# Changes to an antibody Fv against ribonuclease VapC

The binder covered a surface formed mostly by the C-terminal stretch of the bacterial ribonuclease VapC: a charged helix, then a long loop bearing acidic, aromatic and basic side chains. All structures and changes in binding were predicted by computer, not measured at the bench.

Target: MKYYLDTNICIYFLKGQYSQLLNIIMSHSPADIKISSMVKAELLYGAEKSKKKNENLEKVKKFLLPFEIIPFDDKATVEYSVIRAKMEKTGIVIGPNDLIIAATVLSRSGILVTNNEKEFGRIPGLTVENWLFKQKPNPRI

Starting Fv: VH: QITLKESGPTLVKPTQTLTLTCTVSGFSLTSAVIHWIRQPPGKALEWLGVIQRSGVSGYNAAFMSRLTITKDNSKNQVVLTMNNMDPVDTATYYCARTINYRGPFDYWGQGTLVTVSS VL: DIQMTQSPSSLSASVGDRVTITCKASQDIEDSLAWYQQKPGKAPKLLIYDASTRATGVPDRFSGSGYGTDFTFTISSLQPEDIATYFCQQLFSRDLTFGQGTKLEIK

Folding the sequences together gives this model.
Amino acid sequence: MKYYLDTNICIYFLKGQYSQLLNIIMSHSPADIKISSMVKAELLYGAEKSKKKNENLEKVKKFLLPFEIIPFDDKATVEYSVIRAKMEKTGIVIGPNDLIIAATVLSRSGILVTNNEKEFGRIPGLTVENWLFKQKPNPRI
Amino acid sequence: QITLKESGPTLVKPTQTLTLTCTVSGFSLTSAVIHWIRQPPGKALEWLGVIQRSGVSGYNAAFMSRLTITKDNSKNQVVLTMNNMDPVDTATYYCARTINYRGPFDYWGQGTLVTVSS
Amino acid sequence: DIQMTQSPSSLSASVGDRVTITCKASQDIEDSLAWYQQKPGKAPKLLIYDASTRATGVPDRFSGSGYGTDFTFTISSLQPEDIATYFCQQLFSRDLTFGQGTKLEIK
């Protein structure tokens, strides 16, 4: 099973907001976790515009280091065209970056890990998981 | 043939812990999402929680403090543990499958009636 | 929680009759609704999802419609084997909820 983390999941990990998320990510082999190039672009953009730019760039680079970056390649362009056409026929609006992420995951038969499962769950053929969904609260430190 | 089957005790005393096992066949737990749902006698179905392909579980807020869902992919087993049982927890307990973590539930177990009484 | 209210709670009909059951959501759930059949002593069986899509292998006499808050389930020509309780389920929110059910009997 190959798990693709969306941008917000990566941000929650980097900020340490959910200890169960940290445990789940660290429990998987690095080879089973993938990052789409669009997610990498969004993480780098977030660091570039932050007050602690150099510190946050280093955090992002260290986080990404063990994971394969999956490009938006020719296979993904085909998936993008198909899902965009289907979504437009049904009148469902999906963010352009989210379509690119979904197409990349679909092209590799991966599983998208997201906390926005309502939006992504409407994309035909896309398998989603939510690693933050209704988990028990973290115990106090 | 895709099947799910619940097994465990049929009678539990108040305050005791219930442990139910869902055994699956005809598919892999690494490719499916399993939910637990219960039906009190003569009442509507109640969603209890879910365990995803990854082993990440999630719970209905009303049961979250008492409920744990785990699985063993190699044994084809999903385990529900519910602490501090009360007579109001008397119900038929089902496990059910879906491809997506929300539903719909395309395959259900036959259910097991659990009675909580002294 | 999204409350799902079914009408009627019970229903008697003859073989060949058209049967209609309704389900009302306490808030807009778009088309995120499923219908299940549960025969006595048996597990529920999925019939309809996305309000109107029949599950694989479900006979054409079963249909669903609706959007938003008001949903209808129909059996176009009742068969003897259709004796069951039928219930709806919303899949719009993370806290999944079910209707209370409609018991269908044959006269």

Binder residues are marked HC (heavy chain) or LC (light chain), and unmarked residues are the target's. Numbering is sequential along each chain. Each trial was built on and compared with the template, the best design up to that point.

## Trial 1

Relative to the template, HC Q52→Y seemed to strongly disfavor predicted complex formation. The glutamine, in CDR-H2, had rested against E129 and hydrogen-bonded to the N130 backbone. The variant could not be placed reliably on the target, so no new contacts were available to explain the loss.

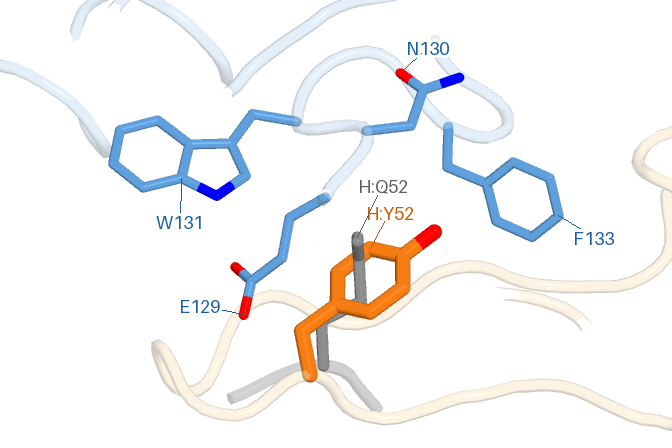
HC Q52→Y near E129, N130, W131 and F133, with the old side chain gray, the new one orange and target residues blue. Here and below, any dashes link polar atoms that lie close in one sampled model; the text follows the consensus of the predictions, so the two can differ.

## Trial 2

Variant HC Y101→M was predicted to be affinity-enhancing. The CDR-H3 tyrosine had hydrogen-bonded to E117 and touched V128 and F133. Methionine gave up that bond and lay against E117, E129, N130 and F133, suggesting that a flexible chain fitted this stretch better than a rigid ring. This became the template.

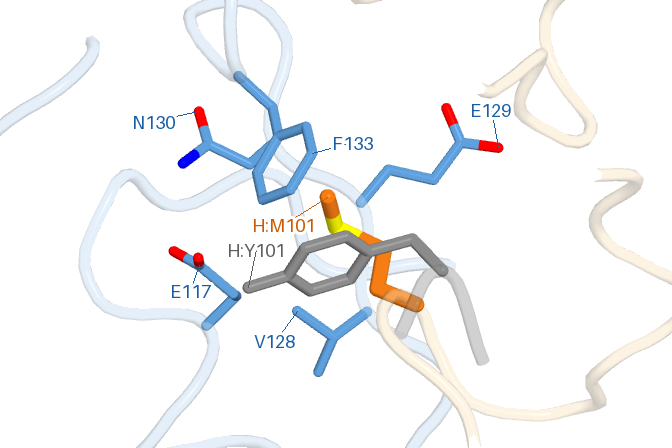
HC Y101→M among E117, V128, E129, N130 and F133.

## Trial 3

HC Q52→Y, repeated on the new template, likely made the modelled binder neither tighter nor looser. Tyrosine spread over E129, N130, W131 and F133 but lacked glutamine's backbone hydrogen bond, and it was not kept. Only HC 101 differed from trial 1, so two tyrosines may have crowded each other there.

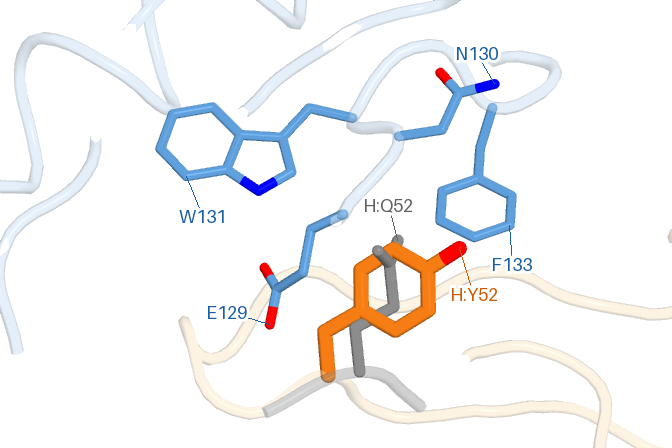
HC Q52→Y beside E129, N130, W131 and F133.

## Trial 4

HC V50→I + HC R102→W + LC F92→D in the binder: predicted to be on par with the template. HC 50 stayed against F133. In CDR-H3, tryptophan replaced the E117 salt bridge with a hydrogen bond and reached F133, while the CDR-L3 aspartate paired with K118, where phenylalanine had only packed. These trades may have cancelled, and none was kept.

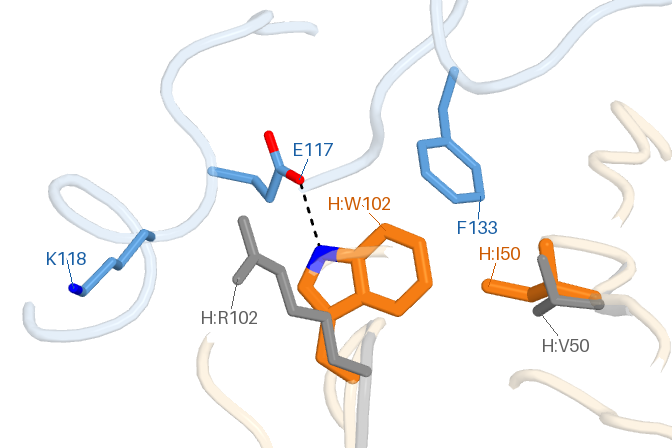
HC R102→W + HC V50→I with E117, K118 and F133.

## Trial 5

HC S57→G on the binder: computed binding flat against the template. This CDR-H2 position hydrogen-bonded to Q135 through its backbone both before and after, which probably made the side chain dispensable. Serine stayed.

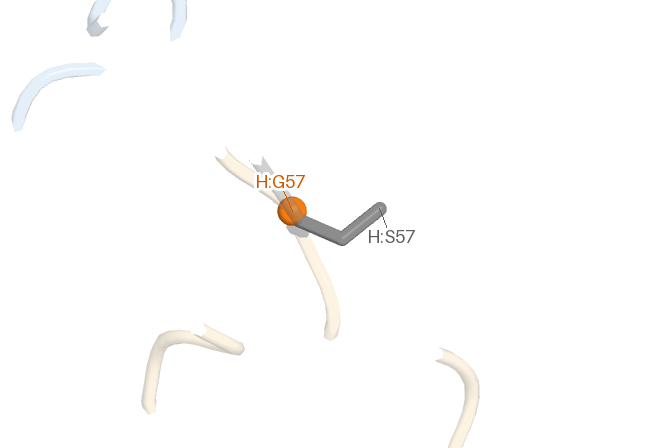
HC S57→G, with no target residue close enough to draw.

## Trial 6

Assessed HC V56→Y. Predicted verdict: loss. The CDR-H2 valine had sat against I24 and W131. Tyrosine also reached Q20, L132 and F133 and bonded to the target backbone, but HC S57 and HC M64 lost hold of Q135. The larger ring may have gained its contacts at its neighbors' expense.

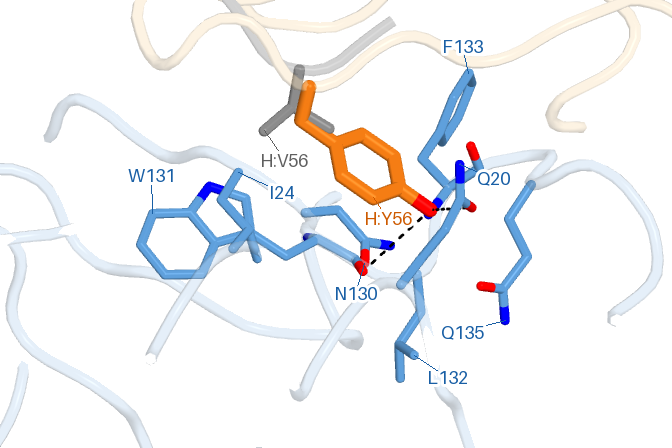
HC V56→Y near Q20, I24, W131, L132, F133 and Q135.

## Trial 7

Relative to the template, HC Q52→Y + HC I99→F + HC G103→H seemed to favor complex formation in the prediction. Neither CDR-H3 position had held a steady contact. Now HC F99 lay on G125 and L126, and HC H103 hydrogen-bonded to the G121 backbone. HC Y52 kept glutamine's bond to N130 and added one to E117. The wider footprint plausibly helped, though this trial could not apportion credit. All three changes entered the template.

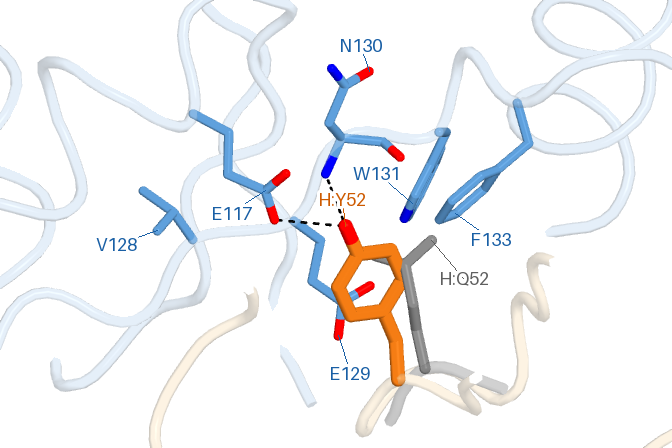
HC Q52→Y with E117, E129, N130, W131 and F133.

## Trial 8

Variant HC T30→S + HC R102→L + LC R94→K was computed to be affinity-preserving. Serine in CDR-H1 only grazed M1, where threonine had packed, and leucine retained the K118 contact. Lysine in CDR-L3 lost arginine's bonds to the N130 and L132 backbones but formed a salt bridge with E117, perhaps compensating. The template stood.

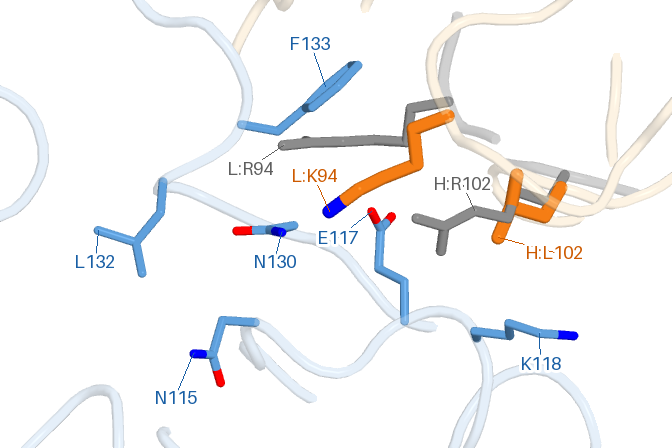
LC R94→K + HC R102→L near E117, K118, N130, L132 and F133.

## Trial 9

HC Y52→L likely made the binder tighter than the template, as modelled. Leucine touched only E129 and F133, giving up tyrosine's hydrogen bonds. Meanwhile HC S54 gained packing and a hydrogen bond with W131, and HC R102 met E117. A smaller nonpolar side chain may have let CDR-H2 settle more closely. Leucine was carried forward.

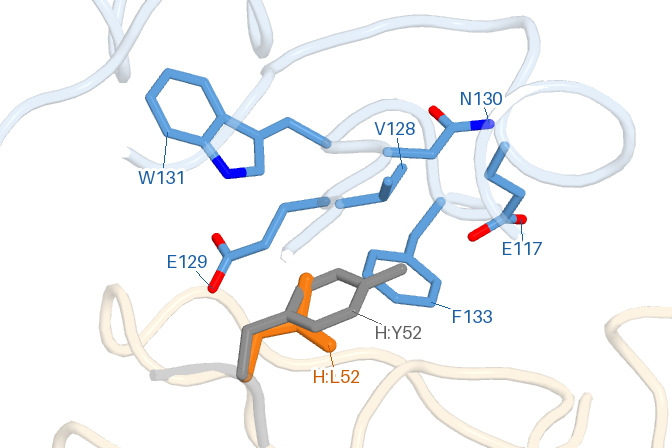
HC Y52→L beside E117, E129, N130, W131 and F133.

## Trial 10

HC V50→W in the binder: expected to bind more poorly than the template. Tryptophan touched F133 as valine had, but HC L52 lost F133 and HC S54 lost W131. Its bulk probably displaced the rest of CDR-H2, whereas the smaller isoleucine had been tolerated within trial 4.

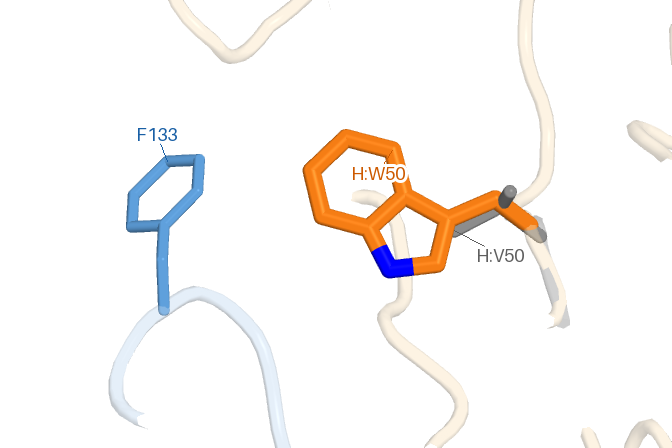
HC V50→W against F133.

## Trial 11

HC R53→G + HC N100→D + HC R102→T on the binder: predicted binding sharply down from the template. HC R53 had leaned on I111 and T127, HC N100 had hydrogen-bonded to the L126 and V128 backbones, and HC R102 had paired with E117. No dependable arrangement emerged for the variant. Removing two positive charges and adding a negative one near E117 and E129 may have hurt, but no single change could be blamed.

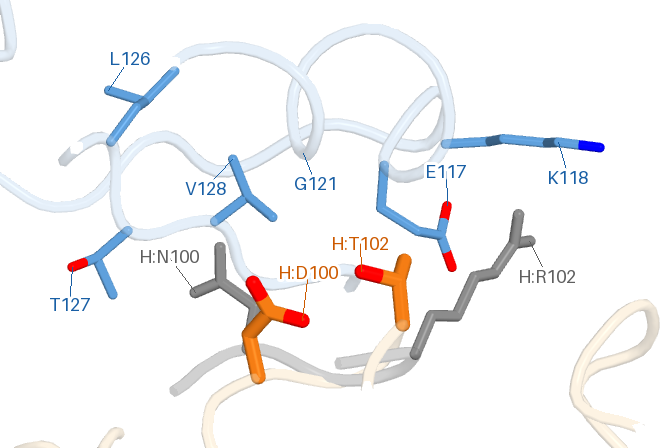
HC N100→D + HC R102→T near E117, K118, L126, T127 and V128.

## Trial 12

Assessed HC F99→I. Computed verdict: loss. Phenylalanine had covered G125, L126 and T127. The restored isoleucine made no lasting contact, and HC N100 stopped packing against T127. This reversion isolated one change from trial 7 and indicated that the ring contributed in its own right.

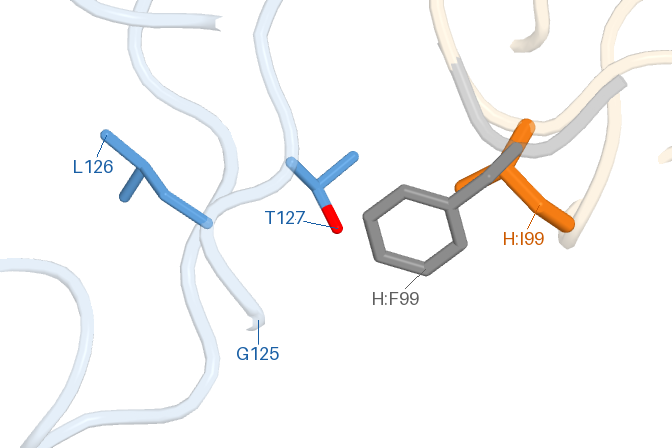
HC F99→I beside G125, L126 and T127.

## Trial 13

Relative to the template, HC F99→V seemed to disfavor modelled complex formation. Like isoleucine, valine failed to hold G125, L126 and T127. Hydrophobicity alone appeared insufficient, and this loop probably needed the reach and flat face of the ring.

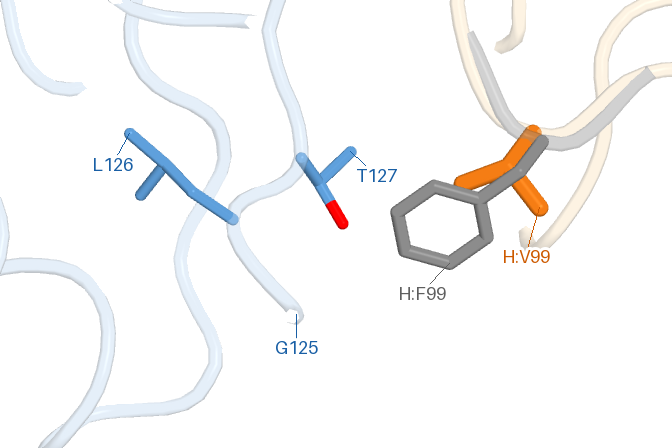
HC F99→V beside G125, L126 and T127.

## Trial 14

Variant LC R94→I was predicted to be affinity-lowering. In this template, arginine formed a salt bridge with E117 and hydrogen bonds to the N130 and L132 backbones. Isoleucine offered only nonpolar contact with F133 and K134. New contacts to K134 from other binder residues apparently did not replace that polar network.

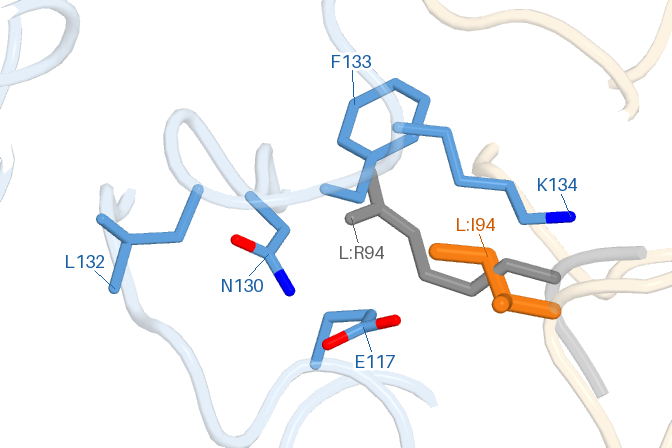
LC R94→I among E117, N130, L132, F133 and K134.

## Trial 15

HC R53→H + HC S57→G + LC R94→Q likely made the binder far looser than the template, by prediction. Histidine lost I111 but added a hydrogen bond to E129, and glycine gave up a faint touch on F133. Glutamine bonded to the K134 backbone, abandoning E117, N130 and L132. Losing LC R94 probably contributed, given trial 14, but the larger drop could not be assigned to one change.

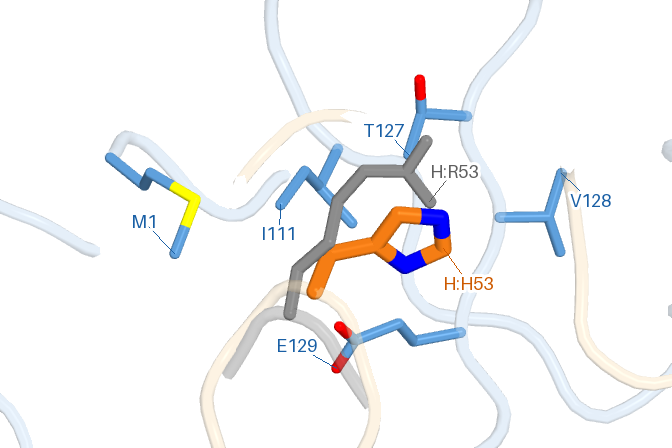
HC R53→H near I111, T127 and E129.

## Trial 16

HC S57→A + LC E30→D + LC R94→S in the binder: likely a poorer binder than the template, as computed. Alanine remained peripheral, and the CDR-L1 aspartate kept the K118 salt bridge while adding one to R122. LC S94 retained only F133, and HC S54 lost W131. The extra charge pair seemingly could not offset these losses.

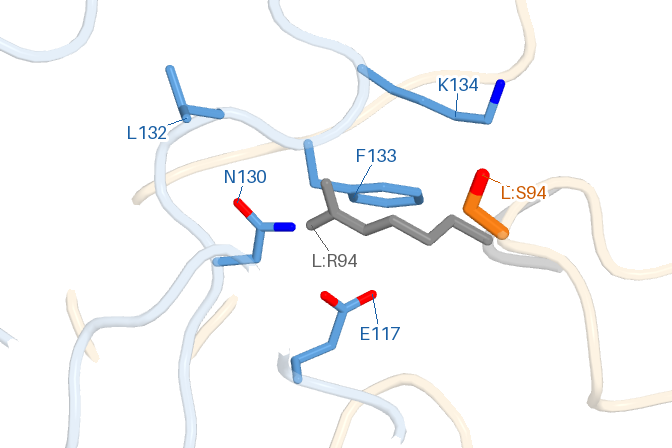
LC R94→S with E117, N130, L132, F133 and K134.

## Trial 17

HC G58→L on the binder: modelled binding far below the template. The CDR-H2 glycine had just brushed F133. Leucine pressed against it, while HC V50 lost F133 and HC S54 lost W131. There may have been no room for a large side chain, or the loop may have needed glycine's backbone freedom.

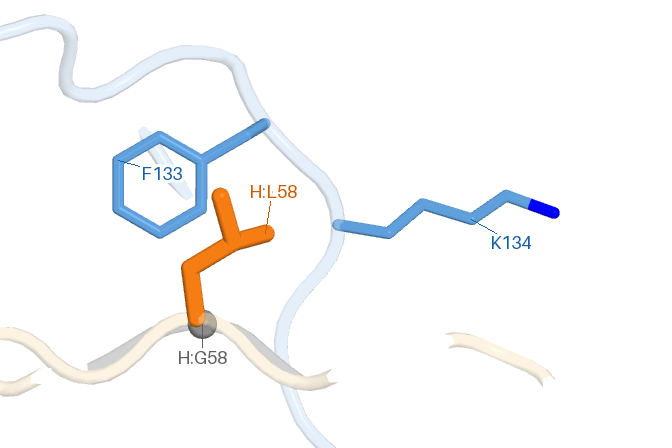
HC G58→L beside F133 and K134.

## The resulting design

The best design was that of trial 9, carrying HC Q52→L + HC I99→F + HC Y101→M + HC G103→H. It was predicted to bind far better than the starting Fv, with a confidently modelled interface.

Final Fv: VH: QITLKESGPTLVKPTQTLTLTCTVSGFSLTSAVIHWIRQPPGKALEWLGVILRSGVSGYNAAFMSRLTITKDNSKNQVVLTMNNMDPVDTATYYCARTFNMRHPFDYWGQGTLVTVSS VL: DIQMTQSPSSLSASVGDRVTITCKASQDIEDSLAWYQQKPGKAPKLLIYDASTRATGVPDRFSGSGYGTDFTFTISSLQPEDIATYFCQQLFSRDLTFGQGTKLEIK

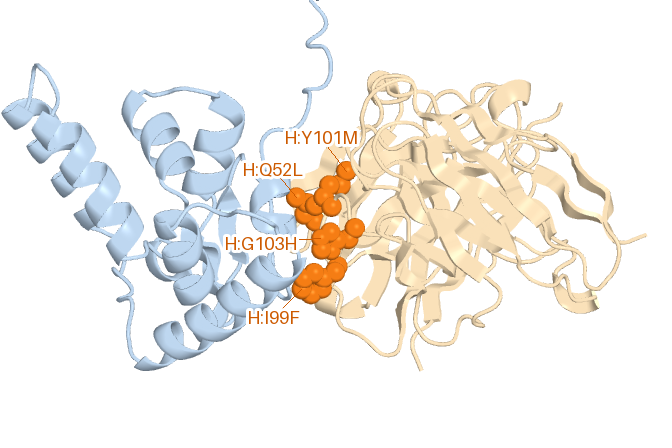
The whole final complex, with the target pale blue, the binder pale orange and side chains that differ from the start as orange spheres.

## What this target wants

In CDR-H3, the predictions favored an aromatic ring at HC 99 over G125 to T127, and methionine over tyrosine at HC 101. That methionine held no steady contact in the final complex, so its benefit may have been to make room. HC N100 and HC H103 bonded to the target backbone, though neither was tested alone.

At LC 94, the predictions favored a long, positively charged side chain near E117. Arginine served, lysine was tolerated alongside other changes, and every variant with an uncharged residue there fared worse. HC R102 appeared more replaceable.

Around W131 and F133, they favored modest side chains in CDR-H2: valine at HC 50 and HC 56, leucine at HC 52 and glycine at HC 58, with HC S54 bonding to E129 and W131. The changes to avoid were large rings at HC 50 or HC 56, leucine at HC 58, and short branched residues at HC 99. Extra contacts at one position did not improve predicted binding when they came at too great a cost to its neighbors.